# A nanobody against thioredoxin, edit by edit

A tryptophan in a surface loop of thioredoxin is the most distinctive residue of the site this nanobody is modelled to cover.

Thioredoxin target: MRELTLYNEDNFREIERHEGVAVVRFSAPWCPPCQMSEDIFNHFAEQIESDIKVGKVNVDLAPVLTTKYEIWGMPSVLMFKDGQLVQRIPGVKSAGFYQQALLELKKGQ

Starting nanobody: QLQLVESGGGLVQAGGSMRLSCAASRNIEYYAVGWHRQAPGKQRELVAKILGKILDYADSVKGRFTISRDNTKNTVYLQMNSLKVEDTAVYYCAAGDGFGGEWYWGQGTQVTVSS

Predicted complex (target, then binder):
Amino acid sequence: MRELTLYNEDNFREIERHEGVAVVRFSAPWCPPCQMSEDIFNHFAEQIESDIKVGKVNVDLAPVLTTKYEIWGMPSVLMFKDGQLVQRIPGVKSAGFYQQALLELKKGQ
Amino acid sequence: QLQLVESGGGLVQAGGSMRLSCAASRNIEYYAVGWHRQAPGKQRELVAKILGKILDYADSVKGRFTISRDNTKNTVYLQMNSLKVEDTAVYYCAAGDGFGGEWYWGQGTQVTVSS
Repeated sequence: MRELTLYNEDNFREIERHEGVAVVRFSAPWCPPCQMSEDIFNHFAEQIESDIKVGKVNVDLAPVLTTKYEIWGMPSVLMFKDGQLVQRIPGVKSAGFYQQALLELKKGQ
Repeated sequence: QLQLVESGGGLVQAGGSMRLSCAASRNIEYYAVGWHRQAPGKQRELVAKILGKILDYADSVKGRFTISRDNTKNTVYLQMNSLKVEDTAVYYCAAGDGFGGEWYWGQGTQVTVSS
């Protein structure tokens, strides 16, 4: 079982300085779509390469990040390449959707 | 399908106040909800956004405008104080869908600030 890093303003530079791919889920514990889809995201995270950073942000505990990355609905999954935001996936998606998005991001390298 | 209906616009003198309302057809507590505006000949711009307890404002309206929400009425408000002629625009309510990632827009309400 892979434990996902909790990111906030204190440690998010690990994502922004990462040379490679990172995947970060923005959510809140009070958000029903977030609750319904948490296991889907966790399943996806268990299946990806260990050199990809994967983590989560609780928007209530990271208001500056939530504003900076313009989160407009929850959950939202953001994908970074070399510290730059390159894909934004709002809403509840399947694990396969995230896998395909990650594949397309890697091809665009 | 979510419906958003704006109200409260009209004519107001510079320095005055006005409150806009955005009534939703169902519960939007979990949505990001925002007010955008479009002045004649200009691009639509975000004015204010609320997501949970997080509030975000355009620099041009900070200190003058306040966004708030009443979830028991499925309504989001924009309180506009110290209005300026440059605030003249059509104001649109928008909400981001937490499930499908879709955007929903109201039809807009005109705000005209006269000097």

All structures and outcomes here are computed predictions rather than measurements, and real binding may differ. Residues are numbered sequentially along each chain, without an antibody numbering scheme.

That tryptophan, target Trp72, lies among binder Ala32, His36, Leu46, Lys49 and Trp103. Each variant is built on and compared with the current lead, initially the starting nanobody, and an edit is carried forward only if it ranks better.

## 1. Ala32Phe

Ala32, in the binder's CDR1 loop, rests against target Trp72. With phenylalanine here, the variant ranks worse. No reliable pose emerges, though a ring may well crowd a space that suits a methyl group.

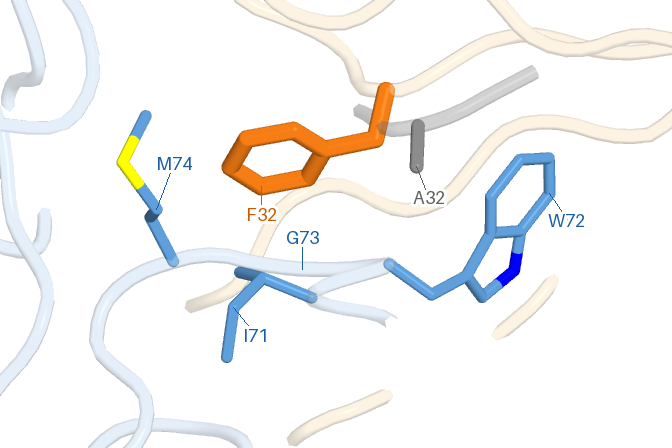
Ala32Phe, with the old side chain gray, the new one orange, and target Ile71, Trp72, Gly73 and Met74 blue. These views use one predicted model apiece and draw its polar contacts as dashes; a bond that most other predictions lack is treated as absent in the text.

## 2. Gly98Ile

Gly98 in CDR3 only grazes target Pro33, Met74, Pro75, Gly91 and Val92. Isoleucine is predicted to be damaging. The complex cannot be placed with confidence; the loop may run too close to the target for a branched side chain.

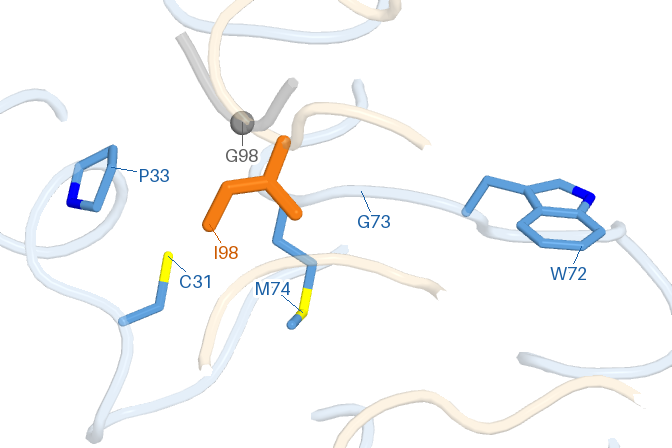
Gly98Ile beside target Cys31, Pro33, Trp72, Gly73 and Met74.

## 3. Gly98Leu

Leucine, which branches farther from the backbone, replaces the same lightly touching glycine. It scores below the current lead. The pose is again uncertain, suggesting that bulk or lost flexibility matters more than where the side chain branches.

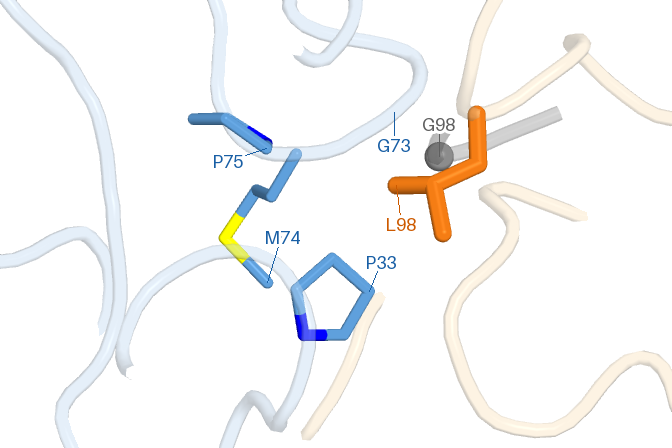
Gly98Leu beside target Pro33, Gly73, Met74 and Pro75.

## 4. Lys49Ser

Lys49 in CDR2 hydrogen-bonds to the backbone of target Ile71 and lies along Trp72. The predicted effect of serine is negative. Its contacts are unresolved, but it is probably too short to do either job.

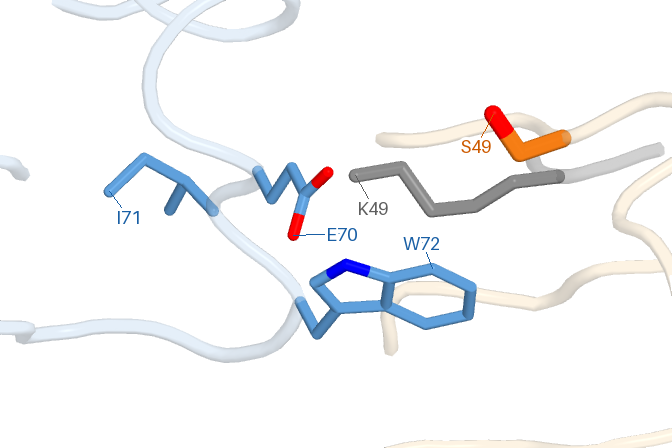
Lys49Ser near target Glu70, Ile71 and Trp72.

## 5. Tyr30His

The binder's Tyr30, in CDR1, leans on the target's Trp30 and Pro32. Histidine is predicted to diminish binding. No dependable arrangement results; a smaller, more polar ring may cover this nonpolar patch less well.

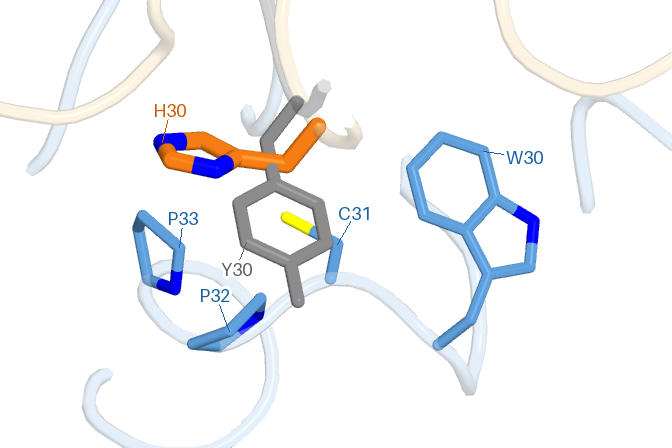
Tyr30His near target Trp30, Cys31, Pro32 and Pro33.

## 6. Trp103Asn

Trp103, at the end of CDR3, contacts target Trp72. The asparagine variant ranks worse. Its placement is doubtful, and a small amide is presumably a poor substitute for a broad aromatic surface.

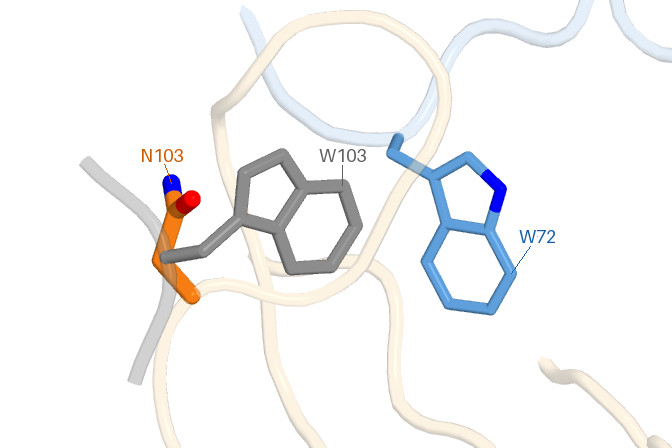
Trp103Asn next to target Trp72.

## 7. Ala32Ile

Isoleucine adds aliphatic bulk where binder Ala32 meets target Trp72. The variant scores below the current lead. There is no trustworthy pose to inspect, but the parallel with phenylalanine points to size as the problem.

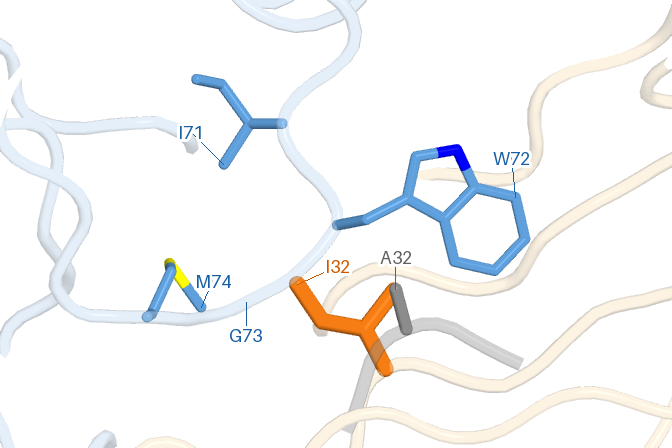
Ala32Ile with target Ile71, Trp72, Gly73 and Met74.

## 8. Phe99Trp

Phe99 in CDR3 sits against target Pro33 and Met36, and its backbone hydrogen-bonds to that of Val92. Tryptophan ranks better, and this variant becomes the current lead. The indole keeps those interactions and also touches target Pro32 and Val92. A broad nonpolar side chain plausibly suits this surface, though the added contacts need not be the cause of the gain.

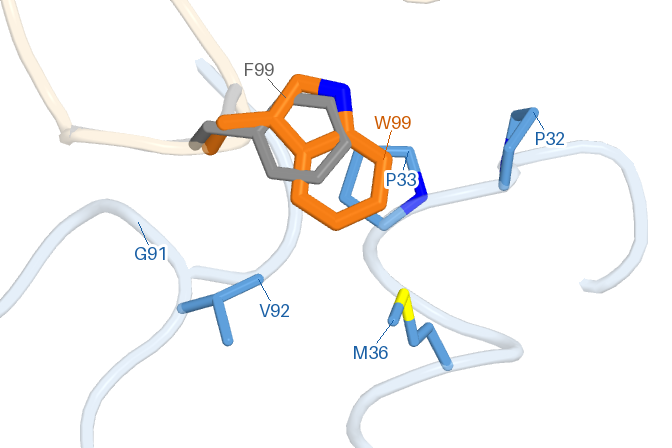
Phe99Trp with target Pro32, Pro33, Met36, Gly91 and Val92.

## 9. Ala32Met

Methionine puts a long, flexible chain in place of the binder's methyl group beside target Trp72. The predicted effect is strongly negative. The binder finds no convincing pose, which suggests that flexibility cannot make up for extra volume here.

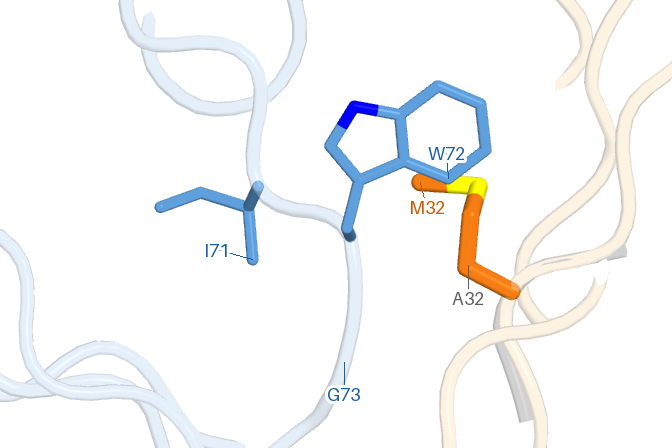
Ala32Met beside target Ile71, Trp72 and Gly73.

## 10. Trp99Ile

Binder Trp99 spans target Pro32, Pro33, Met36 and Val92. Isoleucine is predicted to diminish binding. The backbone hydrogen bond to Val92 survives, but the side chain reaches only Pro33. Its compact shape, branched near the backbone, probably leaves Met36 uncovered.

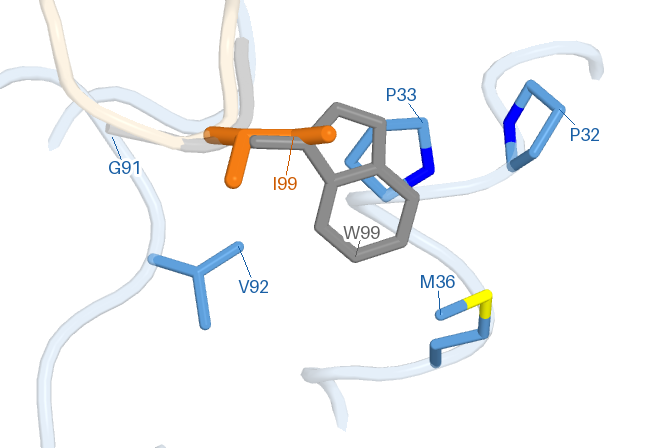
Trp99Ile with target Pro32, Pro33, Met36, Gly91 and Val92.

## 11. Gly101Met

Gly101 in CDR3 brushes target Pro90 and Gly91. With methionine, the variant ranks far worse. The modelled geometry is unreliable, so the cause is open: the loop may need glycine's backbone freedom, or lack room for a side chain.

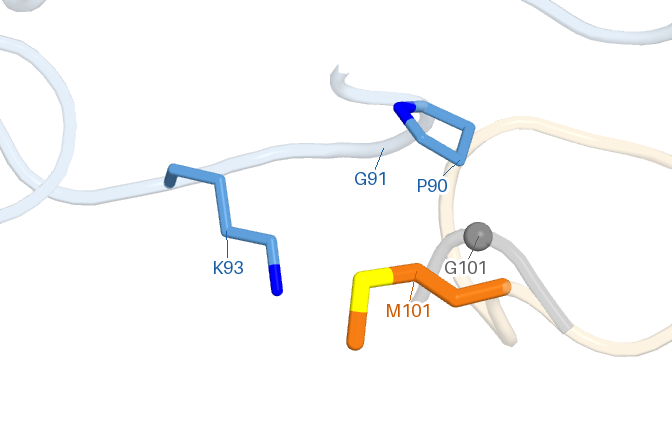
Gly101Met near target Pro90, Gly91 and Lys93.

## 12. Ala32Gly

Glycine removes the methyl group that binder Ala32 sets against target Trp72. The edit is predicted to be advantageous and joins Phe99Trp in the current lead. Gly32 forms a backbone-to-backbone hydrogen bond with Trp72. Having no side chain likely lets the chains approach more closely, consistent with the results for phenylalanine, isoleucine and methionine.

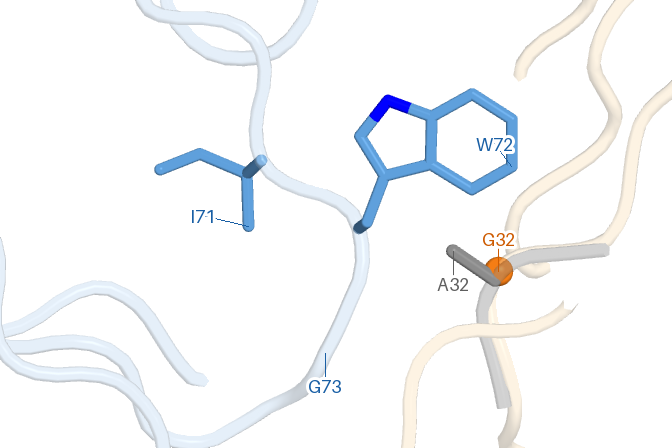
Ala32Gly beside target Ile71, Trp72 and Gly73.

## 13. Ile54Tyr

Ile54 in CDR2 nestles against Val59, Pro63 and Thr66 on a helical part of the target. Tyrosine scores far below the current lead. It keeps Pro63 and gains a hydrogen bond to target Thr67, but loses Val59 and Thr66. The long ring seems to fit poorly, and the new bond does not compensate.

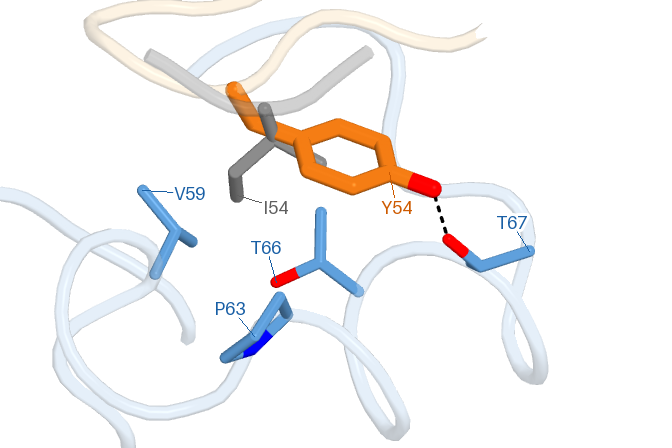
Ile54Tyr with target Val59, Pro63, Thr66 and Thr67.

## 14. Gly96Gln

Gly96 in CDR3 makes only glancing contact with target Trp72 and Gly73. Glutamine is predicted to boost binding greatly and is carried into the current lead. It packs against target Trp72, Gly73 and Pro90 and hydrogen-bonds to the Gly73 backbone. It appears to fill a vacant space while bringing a polar partner to the target's main chain.

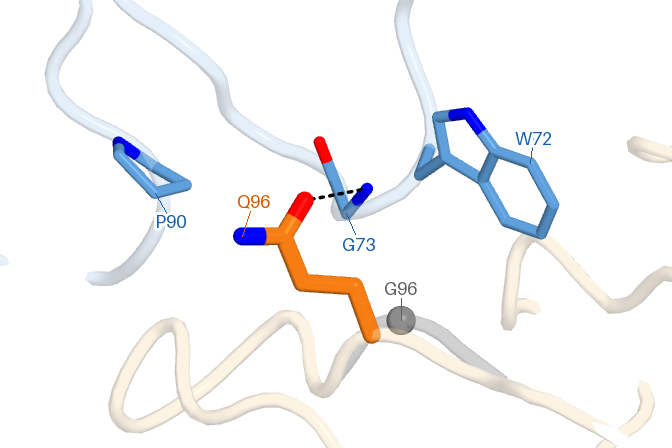
Gly96Gln among target Trp72, Gly73 and Pro90.

## 15. Gln96His

Histidine replaces binder Gln96, which lies against target Trp72, Gly73 and Pro90. The variant ranks worse. Those contacts and the Gly73 hydrogen bond persist, but the backbone of binder Gly100 loses a hydrogen bond to target Lys93. The stiffer ring may shift the rest of CDR3.

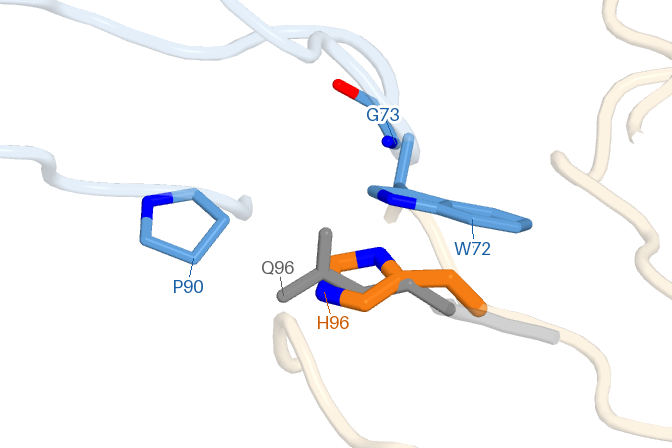
Gln96His among target Trp72, Gly73 and Pro90.

## 16. Trp99Leu

Leucine takes the place of the binder's indole over target Pro32, Pro33, Met36 and Val92. It is predicted to be tolerated, ranking about level, and the current lead keeps Trp99. Leucine holds Pro33, Met36 and the backbone bond to Val92. Reaching Met36 may be what separates it from isoleucine.

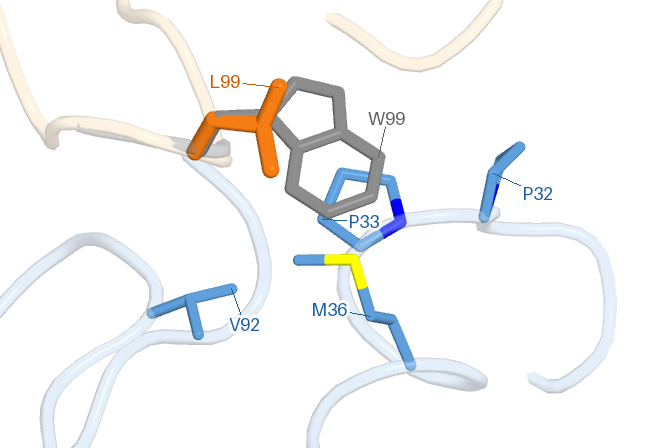
Trp99Leu with target Pro32, Pro33, Met36 and Val92.

## 17. Trp99Tyr

Tyrosine offers a smaller aromatic ring to the same patch under binder Trp99. The predicted effect is neutral, so tryptophan stays. Its contacts match those of leucine, suggesting that packing against target Pro32 and Val92 is dispensable. Phenylalanine makes these same contacts, so they do not explain why it ranks below tryptophan.

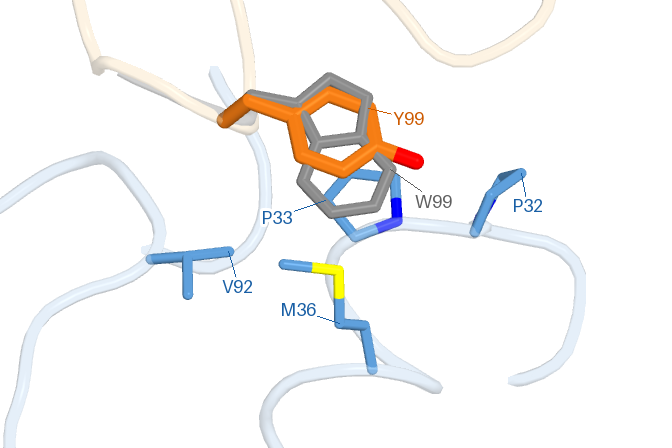
Trp99Tyr with target Pro32, Pro33, Met36 and Val92.

## 18. Gly98Phe

In the current lead, Gly98 shares a backbone hydrogen bond with target Val92. Phenylalanine is predicted to be severely damaging. It keeps that bond and touches target Pro33, but binder Gln96 no longer packs against target Gly73, and binder Trp99 leaves target Pro32. The ring probably displaces the loop, in keeping with the isoleucine and leucine results here.

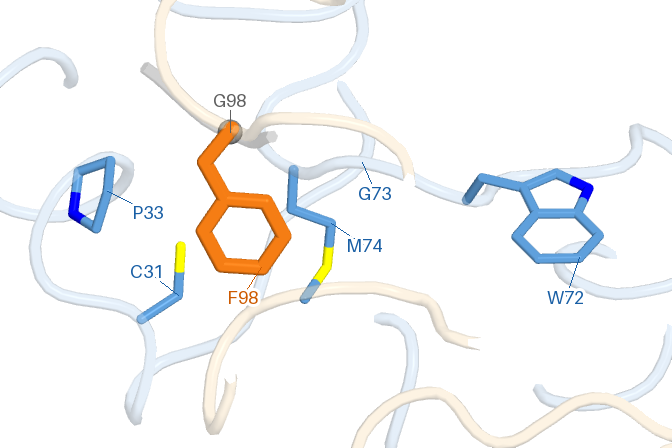
Gly98Phe beside target Cys31, Pro33, Trp72, Gly73 and Met74.

## 19. Ile54Leu

Leucine moves the branch point of binder Ile54, which contacts target Val59, Pro63 and Thr66. The variant scores about the same as the current lead, and isoleucine stays. Leucine retains Pro63 and Thr66 without Val59, so a medium aliphatic side chain on that pair seems sufficient.

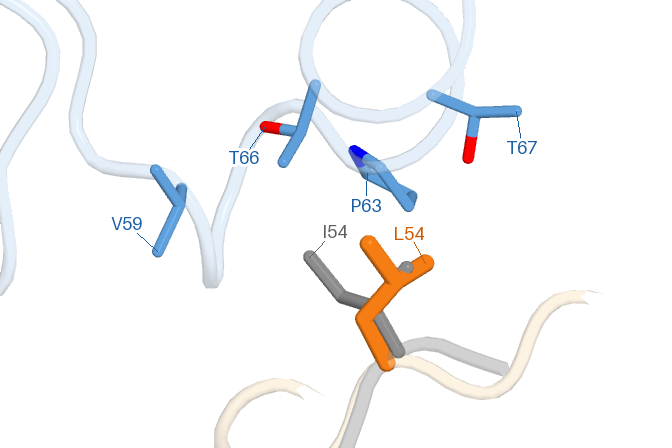
Ile54Leu with target Val59, Pro63, Thr66 and Thr67.

## The final design and what thioredoxin wants

The best design carries Ala32Gly, Gly96Gln and Phe99Trp. It ranks far better than the start, and its interface is predicted with confidence.

Final nanobody: QLQLVESGGGLVQAGGSMRLSCAASRNIEYYGVGWHRQAPGKQRELVAKILGKILDYADSVKGRFTISRDNTKNTVYLQMNSLKVEDTAVYYCAAQDGWGGEWYWGQGTQVTVSS

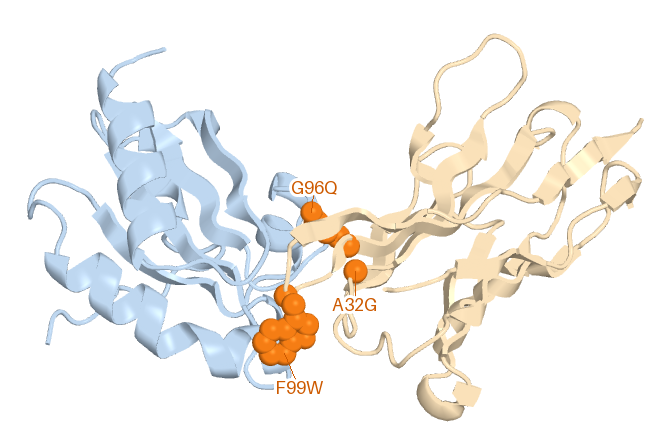
The final complex, with thioredoxin pale blue, the nanobody pale orange and the side chains that differ from the start as orange spheres.

The predictions favor a binder that encloses target Trp72 and hydrogen-bonds to the backbone around it. On the binder, that means aromatic Trp103, long Lys49 reaching target Ile71, Gln96 reaching target Gly73, and glycine at 32 for a close approach. Framework His36 and Leu46 also line this site but are untested.

Around it, the predictions favor nonpolar cover: binder Tyr30 over target Trp30 and Pro32, isoleucine or leucine at binder position 54 against target Pro63 and Thr66, and tryptophan, tyrosine or leucine at binder position 99 across target Pro33 and Met36. The CDR3 backbone adds hydrogen bonds to target Val92 and Lys93.

They disfavor bulk at binder positions 32, 98 and 101, tyrosine at 54, isoleucine at 99, histidine at 30 or in place of Gln96, and short polar replacements at 49 and 103. A lightly touching glycine does not always signal spare room: position 96 benefits from a side chain, while 98 and 101 rank best without one.